# Shaping a minibinder against gluconokinase

An isoleucine projects from a helix of gluconokinase, and the starting binder gathers side chains around it. The target enzyme comes from Pseudomonadota, and the binder is a helical miniprotein of 83 residues. All structures and binding effects here are model predictions, so experiments might show something different.

Target sequence: MAKALQLIVMGVSGCGKSTVAEALAKHFGYPYLEGDSYHSIANIDKMRRGQPLNDDDRQGWLETLNSLLKKQTGGVVLSCSALKPLYRTILCDGISNPVFVYLKGDFDTILTRLQTREGHFFQGQAMLQSQFDTLIEPTGNNVITVDIRLSISEIVTQVAKELSKR

Starting binder: SERRRRAAELVEKLAEKSPEAKEEVQALLDEAFDKAAEKQEENGGELAAEQVLRKAAIRIMDVLGEKIGDGEDKTAIAKVLVQ

Co-folded model of the target and the binder:
Amino acid sequence: MAKALQLIVMGVSGCGKSTVAEALAKHFGYPYLEGDSYHSIANIDKMRRGQPLNDDDRQGWLETLNSLLKKQTGGVVLSCSALKPLYRTILCDGISNPVFVYLKGDFDTILTRLQTREGHFFQGQAMLQSQFDTLIEPTGNNVITVDIRLSISEIVTQVAKELSKR
Amino acid sequence: SERRRRAAELVEKLAEKSPEAKEEVQALLDEAFDKAAEKQEENGGELAAEQVLRKAAIRIMDVLGEKIGDGEDKTAIAKVLVQ
């Protein structure tokens, strides 16, 4: 019997985290946790006003996500940007089978997708650059890196194959 | 449900500040609670139902911030949904 896994789908804004995470959850029969849904009201209010969250703001949110992951002993898929090693460490504290699914794409590929979605008035280039500047790419045996140019079904197939080797 | 009742009480108070905001928030609440009830009937549905209400809280805060500005009124309904 395959071990129950805690899959964390990560990457910059616009890389397809929620879509891939939902597809993986469906594939494995796991519940899906949308990480952005668990921000405190204070964090939501701050982001609505256009103010960036600092690491202290994220700490409580990431601890909430860690607690939810621990409760899902039968497996789970979480979507969370998880751009810094500190964030990944908080998410995985006390988790027995964490696997990061890193959705990797270059800046131009993701910018083009965001511009197509938002139309000709898209001006989020600075926001995307800031996320790439923040990103420290994950490494290690618990990371599956996938190319975002693959179709959703190709990504799910690749992740499932990589997980079966482990 | 108790959360739906408490949210409805707070929505009625919005009419004093903005009848337009009351109408829009009421529609978001009705949609969210109906959808959450549907999710509750599915296997694993309690988690999915909670996520529906949390997404609605975010949307309601956007609407109220836009229509009535900053203040405790905009967060009160959201806090009921995410308790």
């Amino acid at each position: 019997m395959a071990k129950a896994l805690q899959l964390i789908v990560m990457g910059v804004s616009g890389c397809g985290k929620s879509t891939v995470a939902e597809a993986l959850a469906k594939h494995f029969g796991y519940p899906y946790l949308e990480g952005d849904s668990y921000h405190s009201i204070a964090n939501i209010d701050k982001m609505r006003r256009g103010q960036p969250l600092n690491d202290d703001d994220r700490q409580g949110w990431l601890e909430t996500l860690n607690s939810l992951l621990k409760k899902q002993t039968g497996g789970v898929v979480l979507s969370c940007s998880a751009l810094k090693p500190l964030y990944r460490t908080i998410l995985c504290d006390g988790i027995s089978n964490p696997v990061f699914v890193y959705l990797k794409g270059d800046f131009d590929t993701i910018l083009t997708r965001l511009q197509t979605r938002e139309g000709h008035f898209f001006q989020g280039q600075a926001m995307l650059q800031s996320q790439f500047d923040t990103l420290i790419e994950p490494t290690g045996n618990n990371v599956i890196t996938v190319d975002i140019r693959l179709s959703i079904s190709e990504i799910v197939t690749q992740v499932a194959k990589e997980l079966s080797k482990r | 449900s108790e959360r739906r009742r408490r949210a409805a009480e707070l929505v009625e108070k919005l009419a004093e500040k903005s009848p337009e905001a009351k109408e829009e928030v009421q529609a978001l609440l009705d949609e969210a609670f109906d959808k959450a009830a549907e999710k509750q009937e599915e296997n694993g549905g309690e988690l999915a139902a909670e996520q529906v209400l949390r997404k609605a809280a975010i949307r309601i805060m956007d609407v109220l911030g836009e229509k009535i500005g900053d203040g405790e009124d905009k967060t009160a309904i959201a806090k009921v949904l995410v308790q």

That isoleucine is target I41, surrounded by binder M61, T75, K79 and V82. The binder's third helix supplies most other contacts: L47 rests on target L33, Q51 hydrogen-bonds to target Y38 and the backbone of Y32 and E34, and I58 meets target I44. Each step changes the reference, meaning the best design so far, and every change is to the binder.

## The third helix and its neighbours

Step 1 makes R54→K, and predicted affinity is lower. Binder R54 lies against target S37 and Y38, whereas the lysine variant cannot be placed reliably on the target. The positive charge is preserved, so arginine's reach and flat guanidinium group are probably what matter.

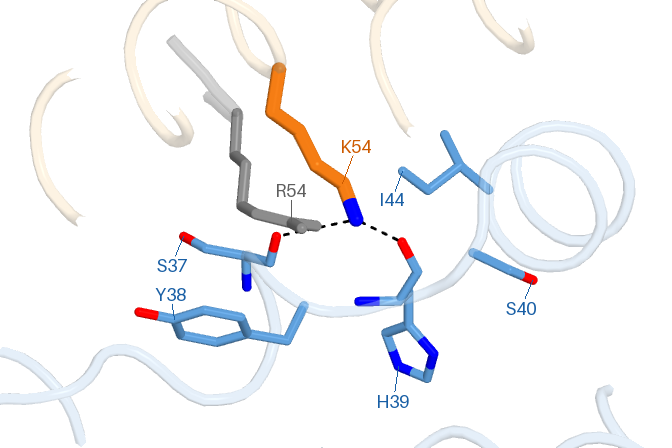
R54→K near target S37, Y38 and H39, with the old side chain gray, the new one orange and target residues blue. The close-ups each come from a single predicted structure, whose polar contacts are dashed; the text goes by what most predictions agree on, which may be fewer bonds.

Step 2, D62→M + V82→E, lowers predicted affinity. Beforehand, binder D62 grazes target R48 and V82 sits against target I41; afterwards there is no dependable binding arrangement. A carboxylate beside a hydrophobic isoleucine could be costly, but the two changes cannot be judged separately.

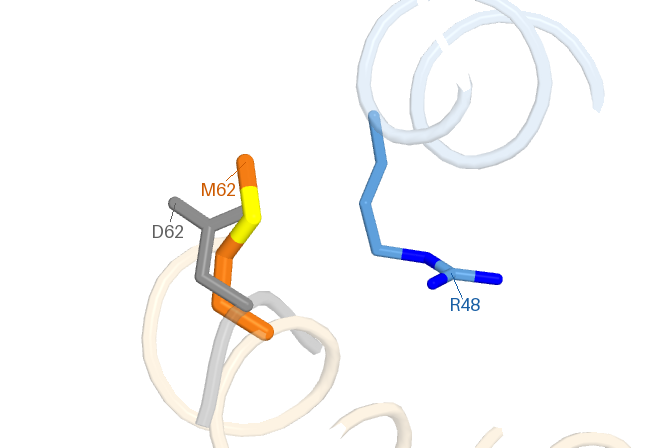
D62→M beside target R48.

With M61→R in step 3, predicted affinity is far lower. Binder M61 nestles among target I41, I44 and D45, while the arginine variant has no trustworthy placement. Although arginine might pair with D45, the isoleucines seem to call for a nonpolar partner.

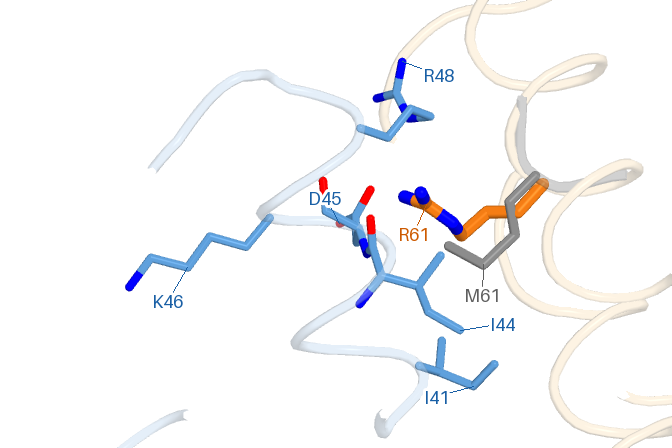
M61→R laid onto the earlier design's pose, near target I41, I44, D45 and R48.

Step 4 combines K79→E + V80→I and gives higher predicted affinity, so both changes enter the reference. Binder E79 touches target I41 as the lysine did, and position 80 has no lasting target contact with either side chain. Elsewhere, binder D70 gains a salt bridge to target R49 and loses its unfavorable closeness to target D45. Better charge pairing may explain the gain, though neither change can claim it alone.

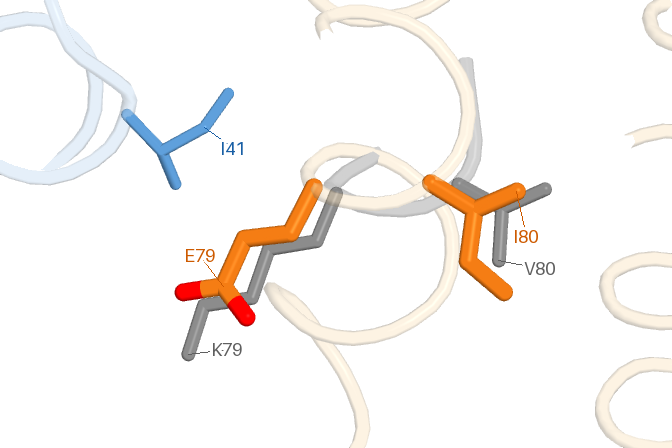
K79→E + V80→I, shown with target I41.

Step 5 reverses a charge with K55→E, and predicted affinity drops. The salt bridge from binder K55 to target E34 disappears, as do the hydrogen bonds from binder Q51 to target Y32, E34 and Y38. Repulsion between the glutamates plausibly loosens this end of the interface, and a new bridge from binder D62 to target R48 does not compensate. The reference keeps K55.

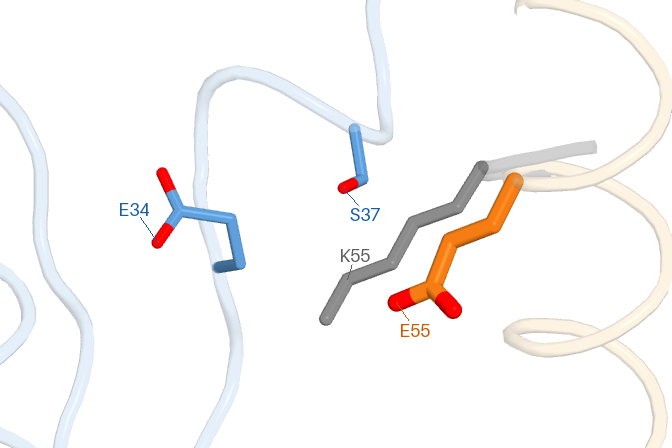
K55→E near target E34 and S37.

## Along the target helix from I41 to R48

After I58→F + E66→K in step 6, predicted affinity is higher, and the pair is carried forward. Binder I58 touched target I44, and the larger phenylalanine spans both I44 and S37. Position 66 has no steady partner before or after, while binder D70 moves back near the like charge of target D45. Broader packing is an appealing explanation, but the charge reversal at 66 may also contribute.

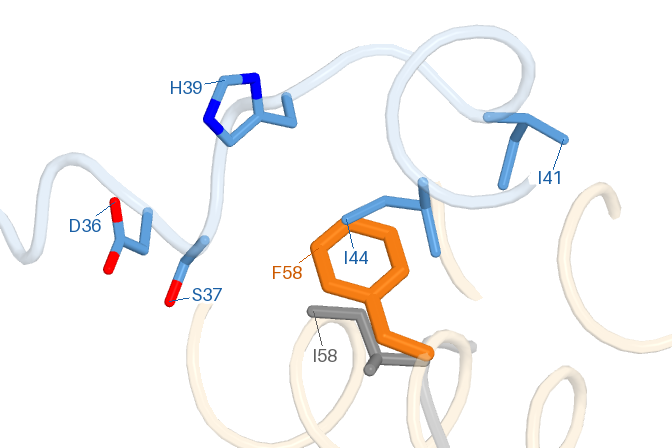
I58→F among target D36, S37, I41 and I44.

Step 7 tries V82→M, leaving predicted affinity about the same and the reference as it is. Methionine extends valine's contact with target I41 to include I44. Meanwhile binder F58 leaves target S37, and binder E50 loses a hydrogen bond to target Y38, so gains and losses may cancel.

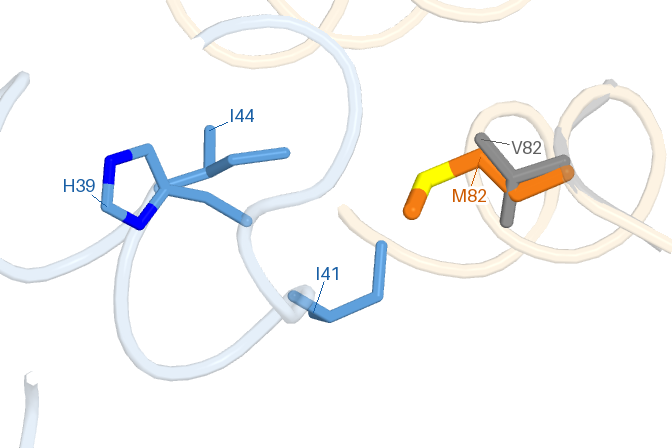
V82→M near target H39, I41 and I44.

In step 8, D62→F raises predicted affinity and joins the reference. Where aspartate only brushed target R48, phenylalanine packs against it. An aromatic ring can lie along an arginine's aliphatic stem or face its guanidinium group, which may be more useful here than a poorly placed opposite charge. Binder D70 also escapes target D45, although it loses a salt bridge to R48, and the hydrogen bond from binder E50 to target Y38 goes too.

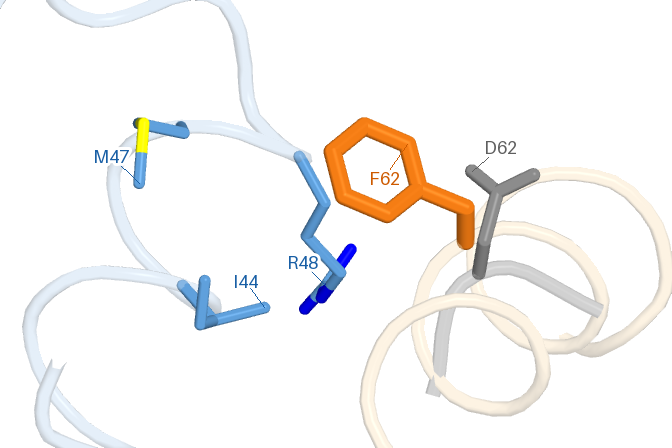
D62→F with target I44, M47 and R48.

Step 9 applies V82→M to the reference that now carries F62, and predicted affinity is lower. Methionine here reaches only target I41, as valine does. Binder F58 trades target S37 for M47, and binder D70 gains salt bridges to target R48 and R49. These contacts do not clearly explain the loss, but comparison with step 7 suggests that a change's effect depends on its surroundings.

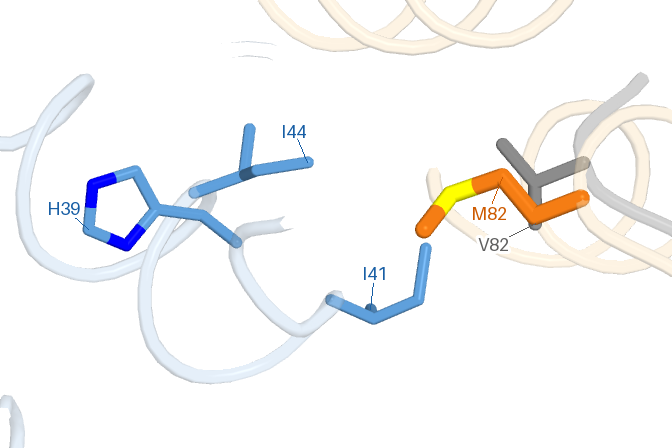
V82→M beside target H39, I41 and I44.

For Q26→L + V82→M, step 10, predicted affinity is much lower. Binder M82 touches target I41 and I44, and position 26 stays off the interface. Target S37 gains contact with binder Q51 but loses both F58 and a backbone hydrogen bond from R54. Since V82→M alone costs less on this reference, Q26→L appears to add harm, perhaps through the binder's own fold.

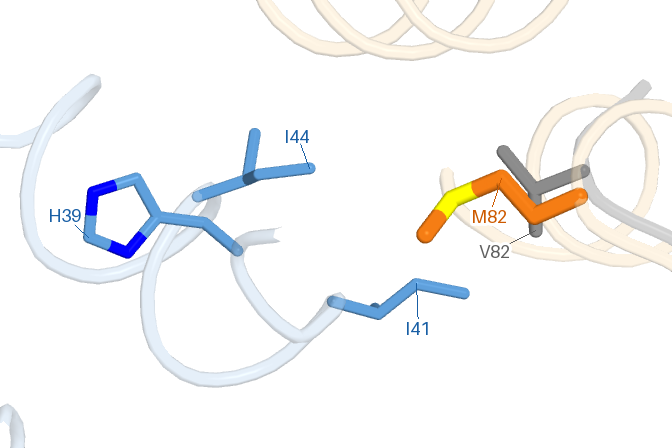
V82→M, drawn with target H39, I41 and I44.

## The binder's first helix and the loop near target R48

Step 11 introduces L10→K + I68→V, and predicted affinity falls sharply. Neither position holds a target contact before or after, yet binder R54 loses its hydrogen bond to target S37 and F58 loses its packing there. Replacing one hydrophobic side chain with a charged one and shortening another may disturb the structure supporting the third helix.

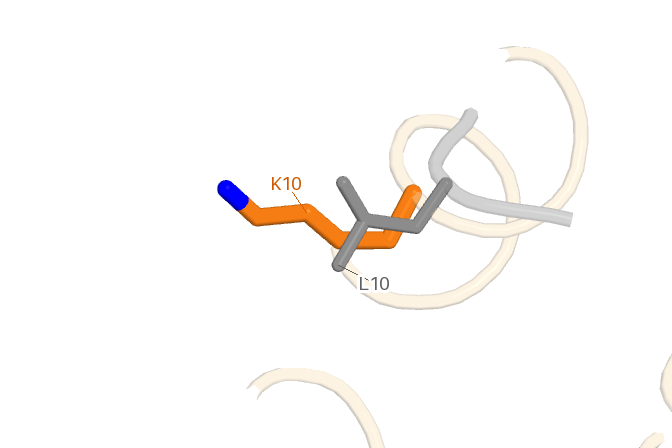
L10→K, with no target residue close enough to be drawn.

Step 12 pairs I68→V + K74→M, with lower predicted affinity as the result. Binder M74 keeps lysine's packing on target R48 without the charge repulsion, and position 68 remains out of contact. Binder D70 gains bridges to target R48 and R49, and binder E50 bonds to target Y38, while R54 loses its bond to target S37. These mostly favorable-looking contacts leave the decline unexplained, and neither change is kept.

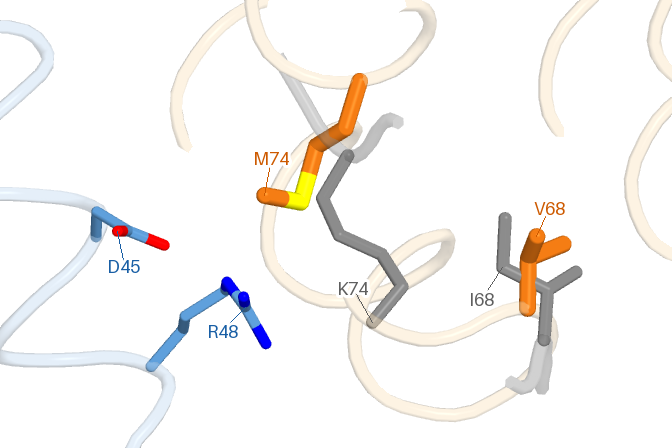
I68→V + K74→M, shown with target D45 and R48.

## Across the face from target S37 to R48

F58→M, in step 13, makes little difference to predicted affinity, so F58 stays. Methionine holds on to target I44, but target S37 loses both this position's packing and the hydrogen bond from binder R54. A sizeable nonpolar side chain therefore seems sufficient at 58. It also appears that losing those S37 contacts cannot by itself account for the large drops in steps 10 and 11.

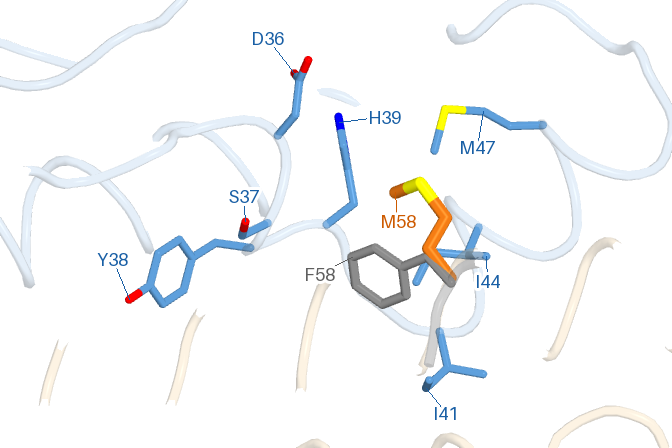
F58→M among target S37, I41, I44 and M47.

Step 14 makes R54→K + A78→Q, and predicted affinity is far lower. In the reference, binder R54 packs against target S37 and Y38 and bonds to the S37 backbone, while A78 just skims target I41. The variant settles into no reliable complex, echoing step 1. Glutamine may add crowding near I41, but it is not tested alone.

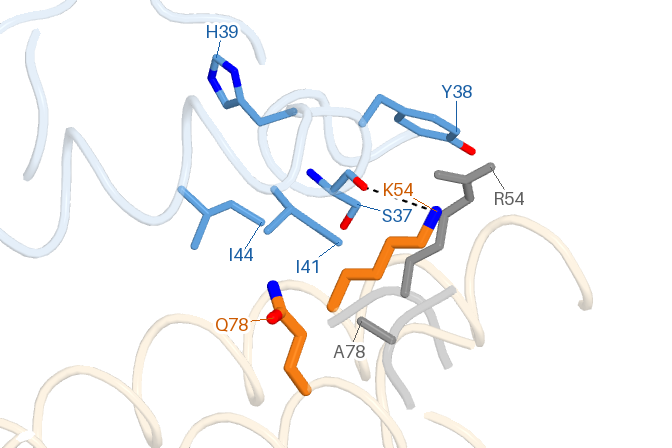
R54→K + A78→Q near target S37, Y38 and I41.

With binder E41→K in step 15, predicted affinity is essentially unchanged, and the reference stands. This position on the second helix has no persistent target contact with either charge. Binder E50 gains a hydrogen bond to target Y38 and Q51 gains contact with target S37, without evident benefit.

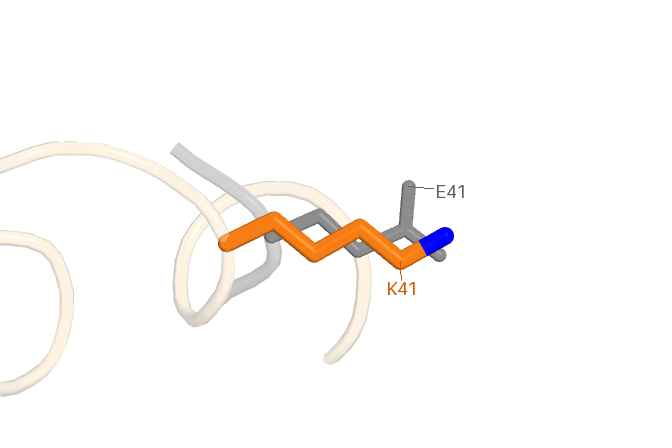
Binder E41→K, with no target residue near enough to be drawn.

Step 16, G65→D, yields much lower predicted affinity. Binder G65 hardly reaches target R48, whereas aspartate packs against it and forms a salt bridge; binder R54 also loses its bond to target S37. The contacts do not explain so large a fall. Perhaps a side chain at this end of the third helix strains the fit, or the carboxylate pays too much to shed water.

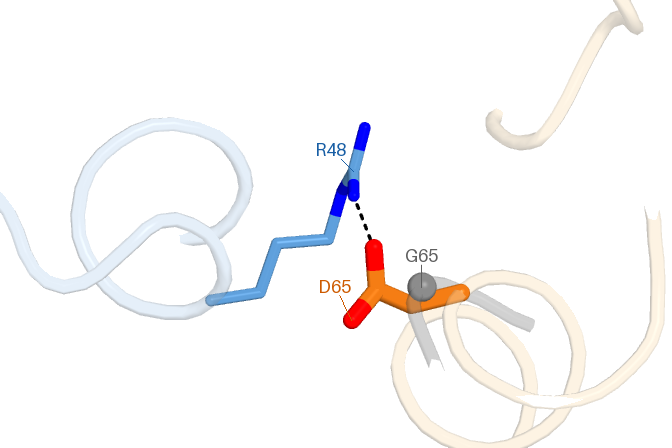
G65→D beside target R48.

Step 17 combines R54→M + F62→E, and predicted affinity is far lower. The changes remove the binder guanidinium at target S37 and Y38 and the ring against target R48, and no credible bound arrangement remains. Steps 1 and 8 suggest that both losses could matter, though their shares are unknown.

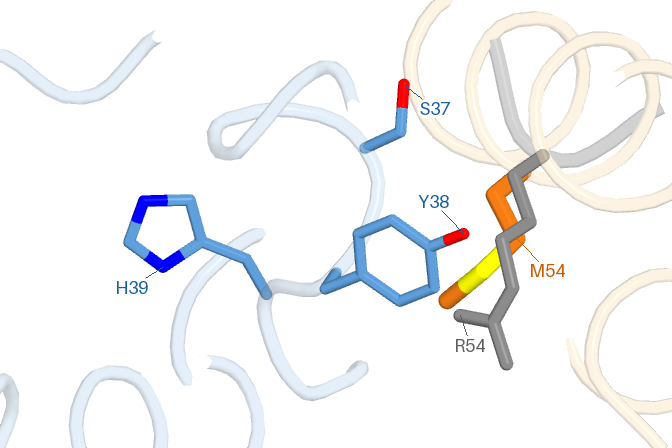
R54→M near target S37, Y38 and H39.

## The whole interface

The best design is the reference from step 8. It carries I58→F + D62→F + E66→K + K79→E + V80→I, with far higher predicted affinity than the start and a confidently modelled interface.

Final binder: SERRRRAAELVEKLAEKSPEAKEEVQALLDEAFDKAAEKQEENGGELAAEQVLRKAAFRIMFVLGKKIGDGEDKTAIAEILVQ

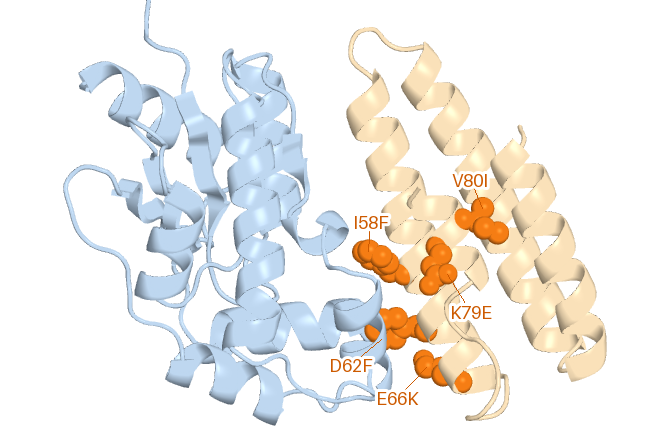
The final complex, with the target pale blue, the binder pale orange and side chains that differ from the start as orange spheres.

The predictions favor a binder helix running from the target's strand to its R48. At the strand end, binder L47 covers target L33 and Q51 supplies hydrogen bonds, though neither is varied here. Arginine is preferred at 54, against target S37 and Y38. Lysine is preferred over glutamate at 55, even though its starting salt bridge is not among the final contacts.

Around target I41 and I44, the predictions favor largely nonpolar packing: phenylalanine or methionine at binder 58, methionine at 61 and a compact valine at 82, with T75 alongside. Target R48 is best met by an aromatic ring at binder 62, with glycine left at 65. The predictions argue against placing a charge at 61, adding an acid merely because R48 is nearby, or assuming that binder positions away from the target, such as 10, 26 and 68, can be changed freely.